The target was FAD:protein FMN transferase from Bifidobacterium.

Target sequence: MGDMTDSAERVPHILPLPHALGTGIIIETGQILSDGNQAAIKQFIDEYESALSRFRDDSLVGRMRTASHGGTFDFPDWAVELFDLYDRLFEATAGAIDPCVGATLIQLGYARSFEQQMLEQQTLERQTFEHRTLDHQAHARNSKSAQSKSPTNPSPTNWDSYRTRITWRDIERHGTTLVTHAPVALDFGAAGKGYAVDLLAEQLQTTAAQSFVIDAGGDMLIHGRQRPITIALENPLDLTQAVGTASITEGALCASAPSRRHWTAHNGQQVHHLINALDGQPVDEVTATWVSVTPQTGRQQPFPTATADGLATALFTTSPARLRAYFDFECALLYADHTAAQSAAFPGAFFTEDR

Starting minibinder sequence: MAKKIWENPKEAKSILKKLGIDPDKIEIKFAIYIISKNIYYILYKNEDGLFVAKITVDKDGEPELEILGKVKDYDEYLEKYGDLFDFGLKNR

In silico complex, binder last:
């Protein structure tokens, strides 16, 4: 049984999935994947998106958003672990990480009174009946990923106008069945990409591919390597430059940087897609986070990429100290004033220029 | 700038012993490194309890430990010292 050593020394085989999960996925393997395995991977991505994509009206999440009187929505069995992760993220962040933040993102485009927000929800429901024309607009938005409907967000005080906000805690859940009584817009973007990567890794481990790297838009899972991979910690203000490196042989490294996805609110305020769910306000003090979950981090965790992905988002609102009460991880943080911090055991370092 | 003590286990043990800490008798629960200040904050446990400490480097490059306090549990740690591990707004 020497499978791992053989695969680590070969030239990698590349399977690009350029449109998967909105950002694309690159899979590198130590052995070539059969046509059957490649087809199964593509089928899995389609199944994943038909459950969780908030950009598809025919997904489970999409159907929950348009269900005027709610309903009963049966998610695939694999979703239970994602829901359980969100329970822990919700608790660890005191509700700042909340998949129900999707409703807030839709409403941020409107700087209007409470009455006008209700009328806009009515307009949104009408738009779901015209999916054929909206499919063209949705494709354009998906191609550019950072562009949603033009946000017309009110001043910071208008963030408090959402009086009947549904939270993750309010969702009735029985295993992987969610029960609602009104439209609920879910967004699993904090950890959902990392979770897809972990499920892909489980699938790859049933193949002859003894080593692999999965890179989903910069969120990475590394498995079975003999030598570490050097990974750039990208400058959030200039993606052509690095601010440091990480070195990983096994495990996950995920990054988050809200400064890459900006739009201007109606009142002239910049709005990030990363929103503190408690108050609806964007985070603007941290410019980038990196989270590593590796065997050296602590006990093995079954979904290291989902955990790292969710924590990379959580670190914009919640301290490492608080998150460590719930998760084993290492991290690095870059702040708007160009200061930086990292957990001491993070498998990387920022470049120093101080003389 | 002083070396990162967590990346060199032999040196880390030597530094801890120099600072009066038996490295075989402690468990590091968490540590953060404030890069601009070359300061470590650590939460560690030994037979006497749970402690928060600060490690710095003096003018001569020698490591220095300051035990900031003993805490009874994780809640007290977060209440009293959590800001150190968050690098709060004022210190950013």
């Amino acid at each position: 049984m020497g499978d791992m050593t053989d695969s680590a020394e070969r030239v990698p085989h590349i399977l690009p999935l350029p449109h998967a999960l909105g950002t694309g996925i690159i899979i590198e393997t130590g052995q070539i994947l059969s046509d059957g395995n490649q087809a199964a991977i593509k089928q899995f991505i389609d199944e994943y998106e038909s459950a969780l994509s908030r950009f598809r009206d025919d997904s489970l999440v999409g159907r929950m958003r348009t269900a005027s009187h709610g309903g009963t929505f049966d998610f695939p069995d694999w979703a239970v672990e994602l829901f359980d992760l969100y329970d822990r993220l919700f608790e660890a962040t005191a509700g700042a990480i909340d998949p129900c933040v999707g409703a807030t993102l839709i409403q941020l485009g409107y700087a209007r009174s409470f009455e006008q927000q209700m009328l806009e929800q009515q307009t949104l429901e009408r738009q779901t009946f015209e999916h054929r024309t909206l499919d063209h607009q949705a494709h354009a938005r998906n191609s550019k990923s950072a562009q949603s409907k033009s946000p017309t967000n009110p001043s910071p005080t208008n963030w408090d106008s959402y009086r009947t906000r549904i939270t993750w805690r309010d969702i009735e859940r029985h295993g992987t069945t969610l029960v609602t009584h009104a439209p609920v817009a879910l967004d699993f973007g904090a950890a959902g990409k990392g979770y897809a990567v972990d499920l892909l890794a489980e699938q790859l481990q049933t193949t002859a591919a003894q080593s692999f790297v999965i890179d989903a838009g910069g969120d990475m899972l590394i498995h079975g390597r003999q030598r570490p991979i050097t990974i750039a910690l990208e400058n959030p203000l200039d993606l052509t430059q690095a601010v440091g490196t990480a070195s990983i042989t096994e495990g996950a490294l995920c990054a988050s940087a809200p400064s890459r996805r900006h739009w201007t609110a109606h009142n002239g305020q910049q709005v990030h897609h990363l929103i503190n769910a408690l108050d609806g306000q964007p985070v603007d003090e941290v410019t980038a986070t990196w989270v590593s979950v590796t065997p050296q981090t602590g006990r093995q965790q079954p979904f290291p990429t989902a955990t790292a992905d969710g924590l990379a988002t959580a670190l914009f609102t919640t301290s490492p100290a608080r998150l460590r009460a719930y998760f084993d991880f290492e991290c690095a943080l870059l702040y708007a004033d160009h200061t930086a911090a990292q957990s001491a055991a993070f498998p990387g370092a920022f470049f120093t220029e101080d003389r | 700038m002083a070396k990162k003590i967590w990346e060199n286990p032999k040196e880390a043990k030597s530094i801890l012993k120099k600072l009066g800490i038996d490295p075989d008798k402690i468990e590091i629960k968490f540590a953060i490194y404030i890069i601009s200040k070359n300061i470590y904050y650590i939460l560690y446990k030994n037979e006497d309890g749970l402690f928060v400490a600060k490690i710095t480097v003096d003018k001569d490059g020698e490591p220095e430990l300051e035990i900031l306090g003993k805490v009874k549990d994780y809640d007290e740690y977060l209440e009293k010292y959590g800001d150190l591990f968050d690098f709060g707004l004022k210190n950013r």

All structures and binding outcomes described here were predicted by computation, and none was measured.

## Candidate 1: Lys29

Tryptophan in place of the binder's Lys29 had essentially no predicted effect on binding, and the starting design remained the running best. This first-strand residue had hydrogen-bonded through its backbone to target Arg324, which tryptophan only grazed. The pose shifted, trading some packing by binder Phe30, Tyr33 and Tyr40 for contact between binder Ser36 and target Thr339.

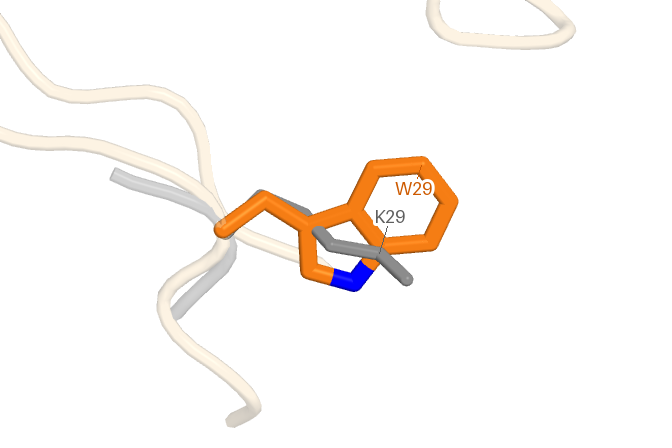
Tryptophan (orange) in place of Lys29 (gray), with no target residue, otherwise blue, near enough to draw. Only one of the repeated predictions is pictured each time, with dashes for its possible hydrogen bonds; a bond that most other predictions lack is treated as absent in the text.

## Candidate 2: Trp6

Methionine in place of Trp6 gave a worse predicted binder and was dropped. The loop tryptophan had rested against target Ala344. No reliable pose emerged with methionine, so the structural cause remained uncertain.

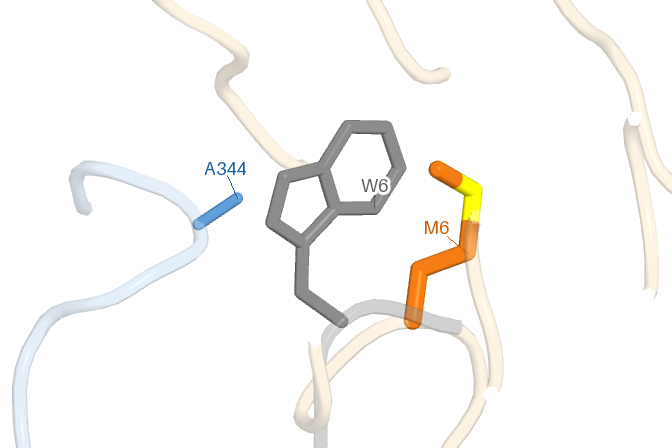
Methionine in place of Trp6, overlaid on the earlier pose beside target Ala344.

## Candidate 3: Tyr33 and Tyr77

The binder bearing glycines in place of Tyr33 and Tyr77 was predicted to hold about as well as the running best, which stood. Position 33 lost its packing against target Gln342 but kept their backbone hydrogen bond, which requires no side chain. Position 77 lost touch with target Ala321. Other contacts lapsed as the pose shifted, perhaps offset by binder Ile32 reaching target Pro320 and Ser343.

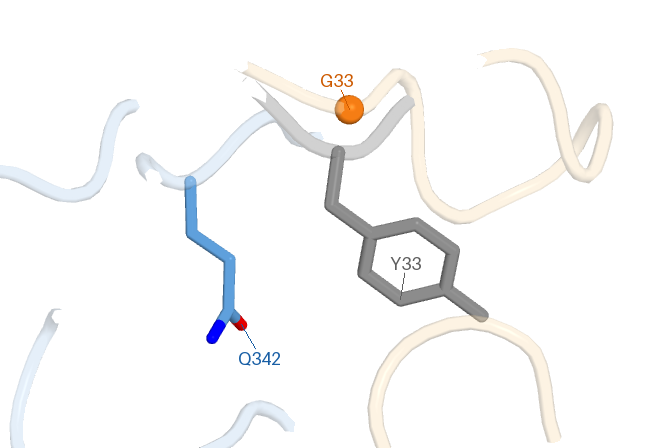
Glycine in place of Tyr33, beside target Gln342.

## Candidate 4: Tyr74

With phenylalanine in place of Tyr74, the target was predicted to find a far looser partner, and tyrosine stayed. From the binder's second helix, it had packed against target Ala325 and hydrogen-bonded to the backbone of target Ala321. The candidate had no dependable pose, but since phenylalanine lacks only the hydroxyl, that bond was probably an important anchor.

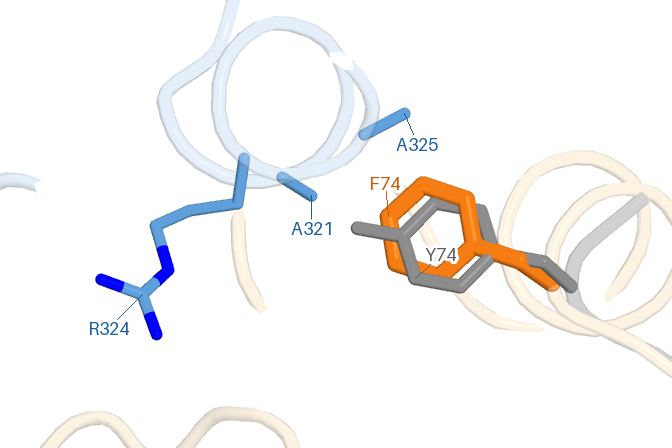
Phenylalanine in place of Tyr74, overlaid on the earlier pose near target Ala321, Arg324 and Ala325.

## Candidate 5: Gly82

Glutamate in place of Gly82 was computed as likely to bind more tightly, and this candidate became the running best. Glycine had scarcely reached target Ala321. Glutamate packed against target Ser319 and Arg322, forming a hydrogen bond with the serine and a salt bridge with the arginine. A carboxylate suits such a pairing of hydroxyl and positive charge. The shifted pose may also have helped by bringing binder Phe87 onto target Pro320, Leu333 and Ala341.

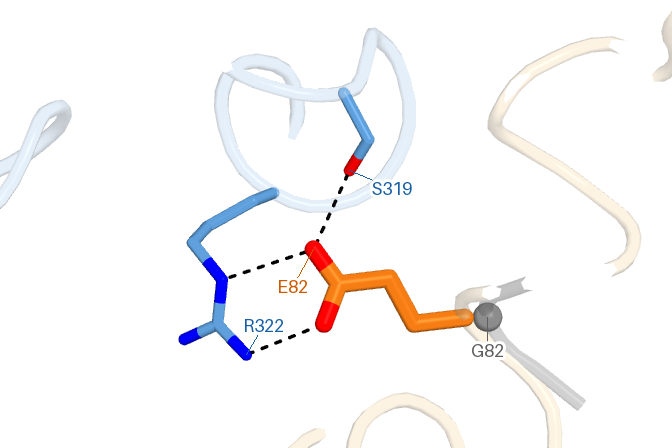
Glutamate in place of Gly82, with target Ser319 and Arg322.

## Candidate 6: Trp6

Tyrosine in place of Trp6 was predicted to be unfavorable and was discarded. In this background, neither ring touched the target consistently. The pose moved and binder Tyr33 lost its packing against target Gln342, suggesting an indirect effect.

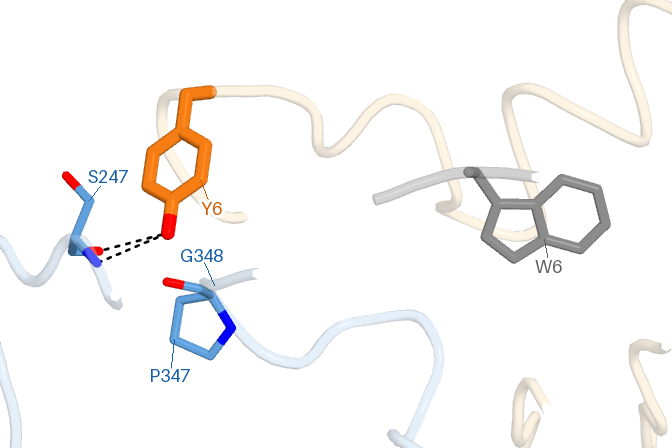
Tyrosine in place of Trp6, with the old binder overlaid on the new pose near target Ser247, Pro347 and Gly348.

## Candidate 7: Ile35 and Phe87

Valines in place of Ile35 and Phe87 made a better predicted binder, and both were carried forward. Val35 retained the backbone hydrogen bond and packing with target Ala340, while giving up target Ala341 and Phe350. Phe87 had lain against target Pro320, Cys331, Leu333, Tyr335 and Ala341, whereas valine met only Tyr335. Reduced contact did not explain the gain. Smaller loop residues may have eased the fit as the pose shifted, but neither replacement was tested alone.

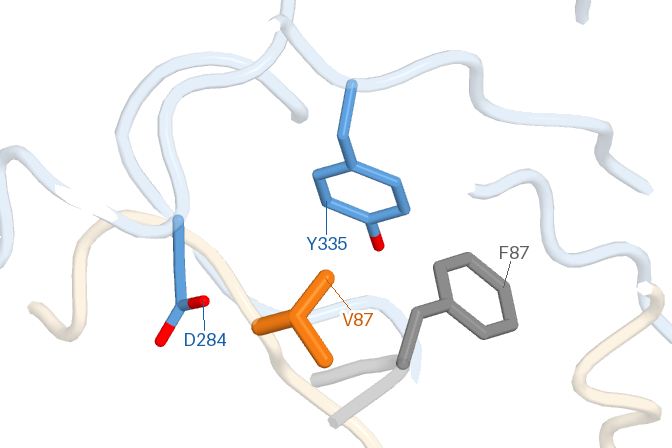
Valine in place of Phe87, with the old binder overlaid on the new pose near target Asp284 and Tyr335.

## Candidate 8: Asp86

The binder bearing glutamate in place of Asp86 was expected to stick about as well as the running best and was not adopted. Both acids leaned on target Ser319, so this loop apparently accommodated the extra methylene without benefiting from it.

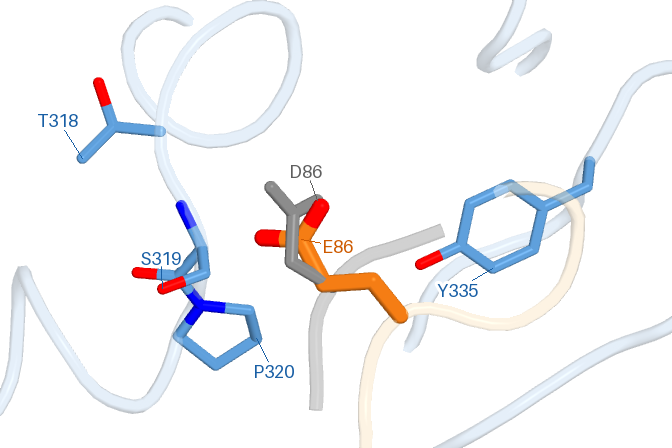
Glutamate in place of Asp86, with target Thr318, Ser319, Pro320 and Tyr335.

## Candidate 9: Leu78

Phenylalanine in place of Leu78 presented the target with a much looser predicted partner, so leucine remained. Leucine had fitted against target Ala321 and Arg322, while phenylalanine kept only the latter. The pose shifted, and binder Tyr74 lost its hydrogen bond to the target Ala321 backbone. The bulkier ring plausibly displaced the helix, breaking the same bond implicated in candidate 4.

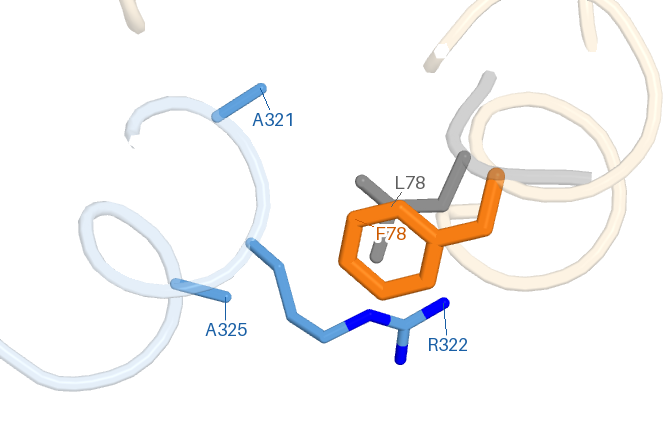
Phenylalanine in place of Leu78, with target Ala321, Arg322 and Ala325.

## Candidate 10: Tyr77

Arginine in place of Tyr77 was modelled as likely to bind far more loosely and was rejected. Tyrosine had packed against target Ala321, and the new candidate could not be placed reliably. Glycine had been tolerated here in candidate 3, albeit in another background, so losing the ring seemed an insufficient explanation. A positive charge near the target helix bearing Arg322 and Arg324 may have been the problem.

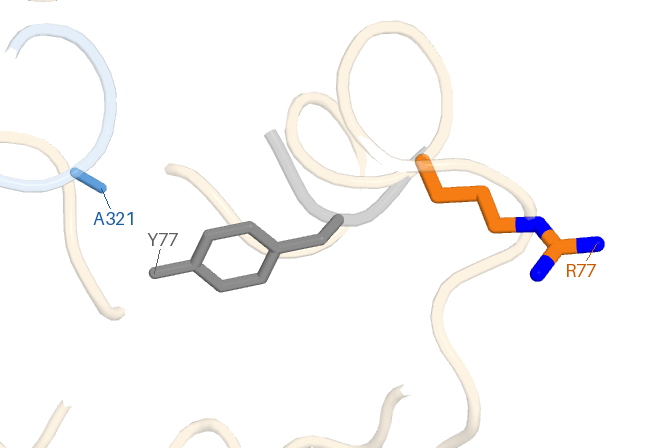
Arginine in place of Tyr77, overlaid on the earlier pose beside target Ala321.

## Candidate 11: Glu82

Glycine in place of Glu82 was unfavorable for predicted binding, and glutamate was retained. The reversal removed the hydrogen bond and packing with target Ser319, although binder Leu89 now reached that serine. The running best at this stage lacked the salt bridge to target Arg322, suggesting that glutamate's interaction with serine had value of its own.

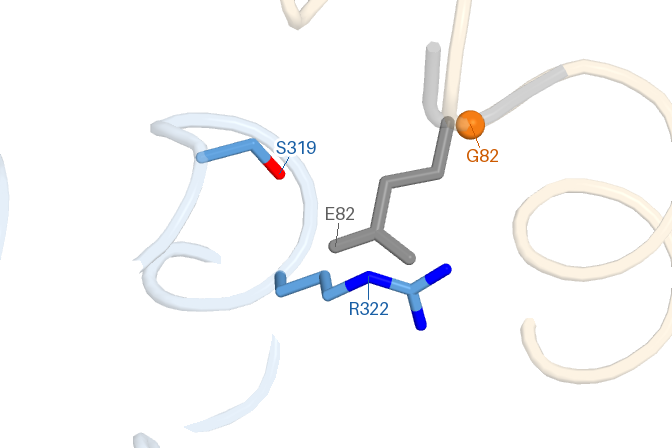
Glycine in place of Glu82, with target Ser319 and Arg322.

## Candidate 12: Gly88

Lysine in place of Gly88 yielded a worse predicted binder and was set aside. Glycine had brushed target Asp284 and Tyr335, whereas lysine hydrogen-bonded to the backbone of target Thr317 in a shifted pose. The added bond left the decline unexplained, though the loop may have depended on glycine's conformational freedom.

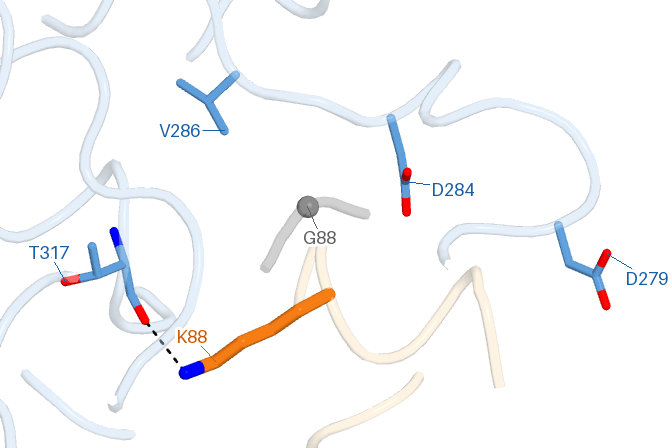
Lysine in place of Gly88, with target Asp279, Asp284, Val286 and Thr317.

## Candidate 13: Ser36 and Glu82

The binder bearing aspartate in place of Ser36 and tyrosine in place of Glu82 was predicted to hold far worse than the running best, and neither replacement was kept. Ser36 had skimmed target Thr339 and Ala340, and Glu82 had engaged target Ser319.

The candidate adopted a different pose altogether. Asp36 packed against target Ser343, formed a salt bridge with target Arg324 and hydrogen-bonded to the target Ala344 backbone, but approached the like charge of target Glu330. Tyr82 met the target at Ala349, Thr352 and the Phe350 backbone. Losing glutamate probably contributed, given candidate 11, but the two effects could not be separated.

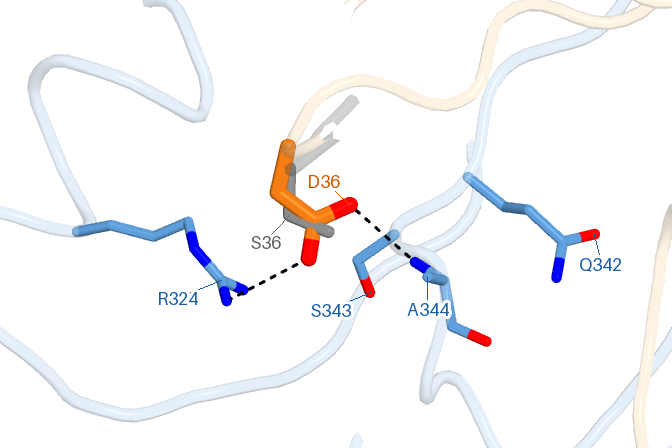
Aspartate in place of Ser36, with the old binder overlaid on the new pose near target Arg324, Gln342, Ser343 and Ala344.

## Candidate 14: Leu89 and Asn91

With lysine in place of Leu89 and alanine in place of Asn91, the target was expected to find an essentially unchanged partner, and the running best stood. Neither loop position made lasting contact with the target before or after, which probably explained the tolerance.

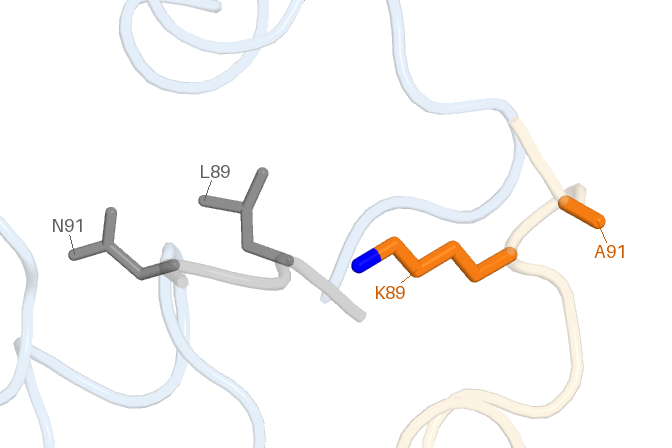
Lysine in place of Leu89 and alanine in place of Asn91, with the old binder overlaid on the new pose and no target residue near enough to draw.

## Candidate 15: Ile32

Methionine in place of Ile32 was computed as likely to tighten binding and gave the new running best. Isoleucine had packed against target Ala341 and Gln342. Methionine kept both and added target Pro320 and Ser343, its longer, flexible chain apparently suiting the space between the target's strand and helix. As the pose adjusted, binder Asp86 met target Pro320 and hydrogen-bonded to target Tyr335, while binder Leu89 settled against target Ser319.

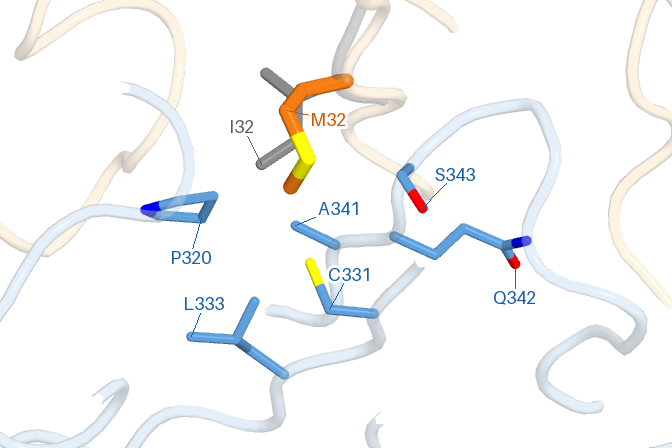
Methionine in place of Ile32, with target Pro320, Cys331, Leu333, Ala341, Gln342 and Ser343.

## Candidate 16: Trp6 and Ser36

Tyrosine in place of Trp6, together with asparagine in place of Ser36, had no appreciable predicted effect, and neither was adopted. Tryptophan's packing against target Ala344 gave way to glancing contact with target Gln342 and Gly348, while position 36 lost its faint touch on target Thr339 and Ala340. Why tyrosine was tolerated here but not in candidate 6 was unclear, since the background had changed and another replacement accompanied it.

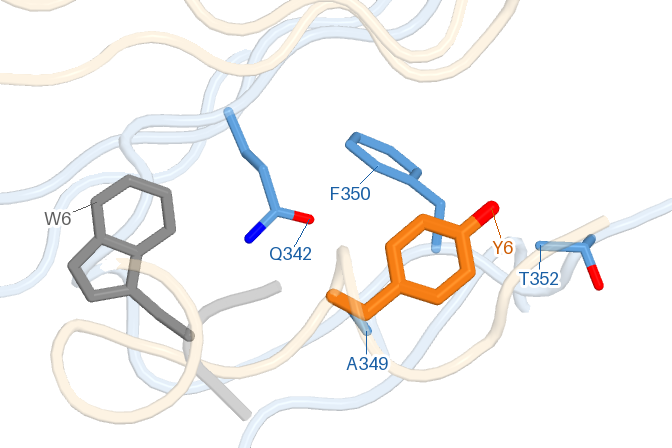
Tyrosine in place of Trp6, with the old binder overlaid on the new pose near target Gln342, Ala349, Phe350 and Thr352.

## The resulting design

The overall best was candidate 15, which carried Met32, Val35, Glu82 and Val87. It was predicted to bind far better than the starting design, with a confidently modelled interface.

Final sequence: MAKKIWENPKEAKSILKKLGIDPDKIEIKFAMYIVSKNIYYILYKNEDGLFVAKITVDKDGEPELEILGKVKDYDEYLEKYEDLFDVGLKNR

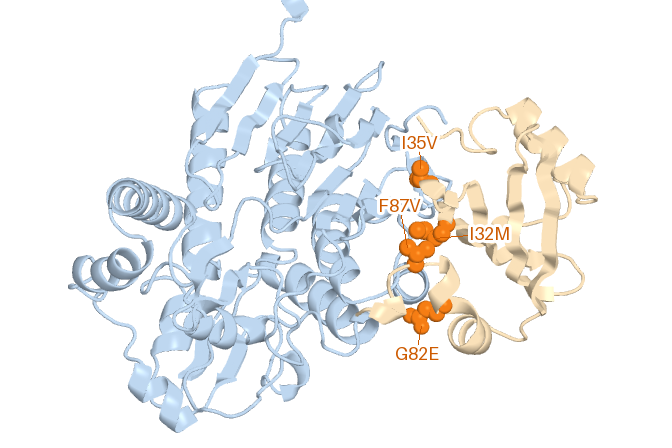
The final complex, with the target pale blue, the binder pale orange and side chains differing from the start as orange spheres.

The predictions favored a binder that engaged both a strand and a helix of the target. Binder Ala31, Tyr33 and Val35 paired backbone to backbone with target Ala344, Gln342 and Ala340, respectively. Nonpolar side chains at binder positions 30 and 32 reached target Pro320, with flexible methionine preferred to isoleucine at 32. Valines at 35 and 87 were favored as a pair.

Around target Ser319 to Ala325, the preferred binder residues were a hydroxyl-bearing tyrosine at 74, leucine at 78 and a hydrogen-bonding glutamate at 82. Tryptophan remained the safest choice at 6. The predictions argued against phenylalanine at 74 or 78, arginine at 77, lysine at 88 and removal of the carboxylate at 82.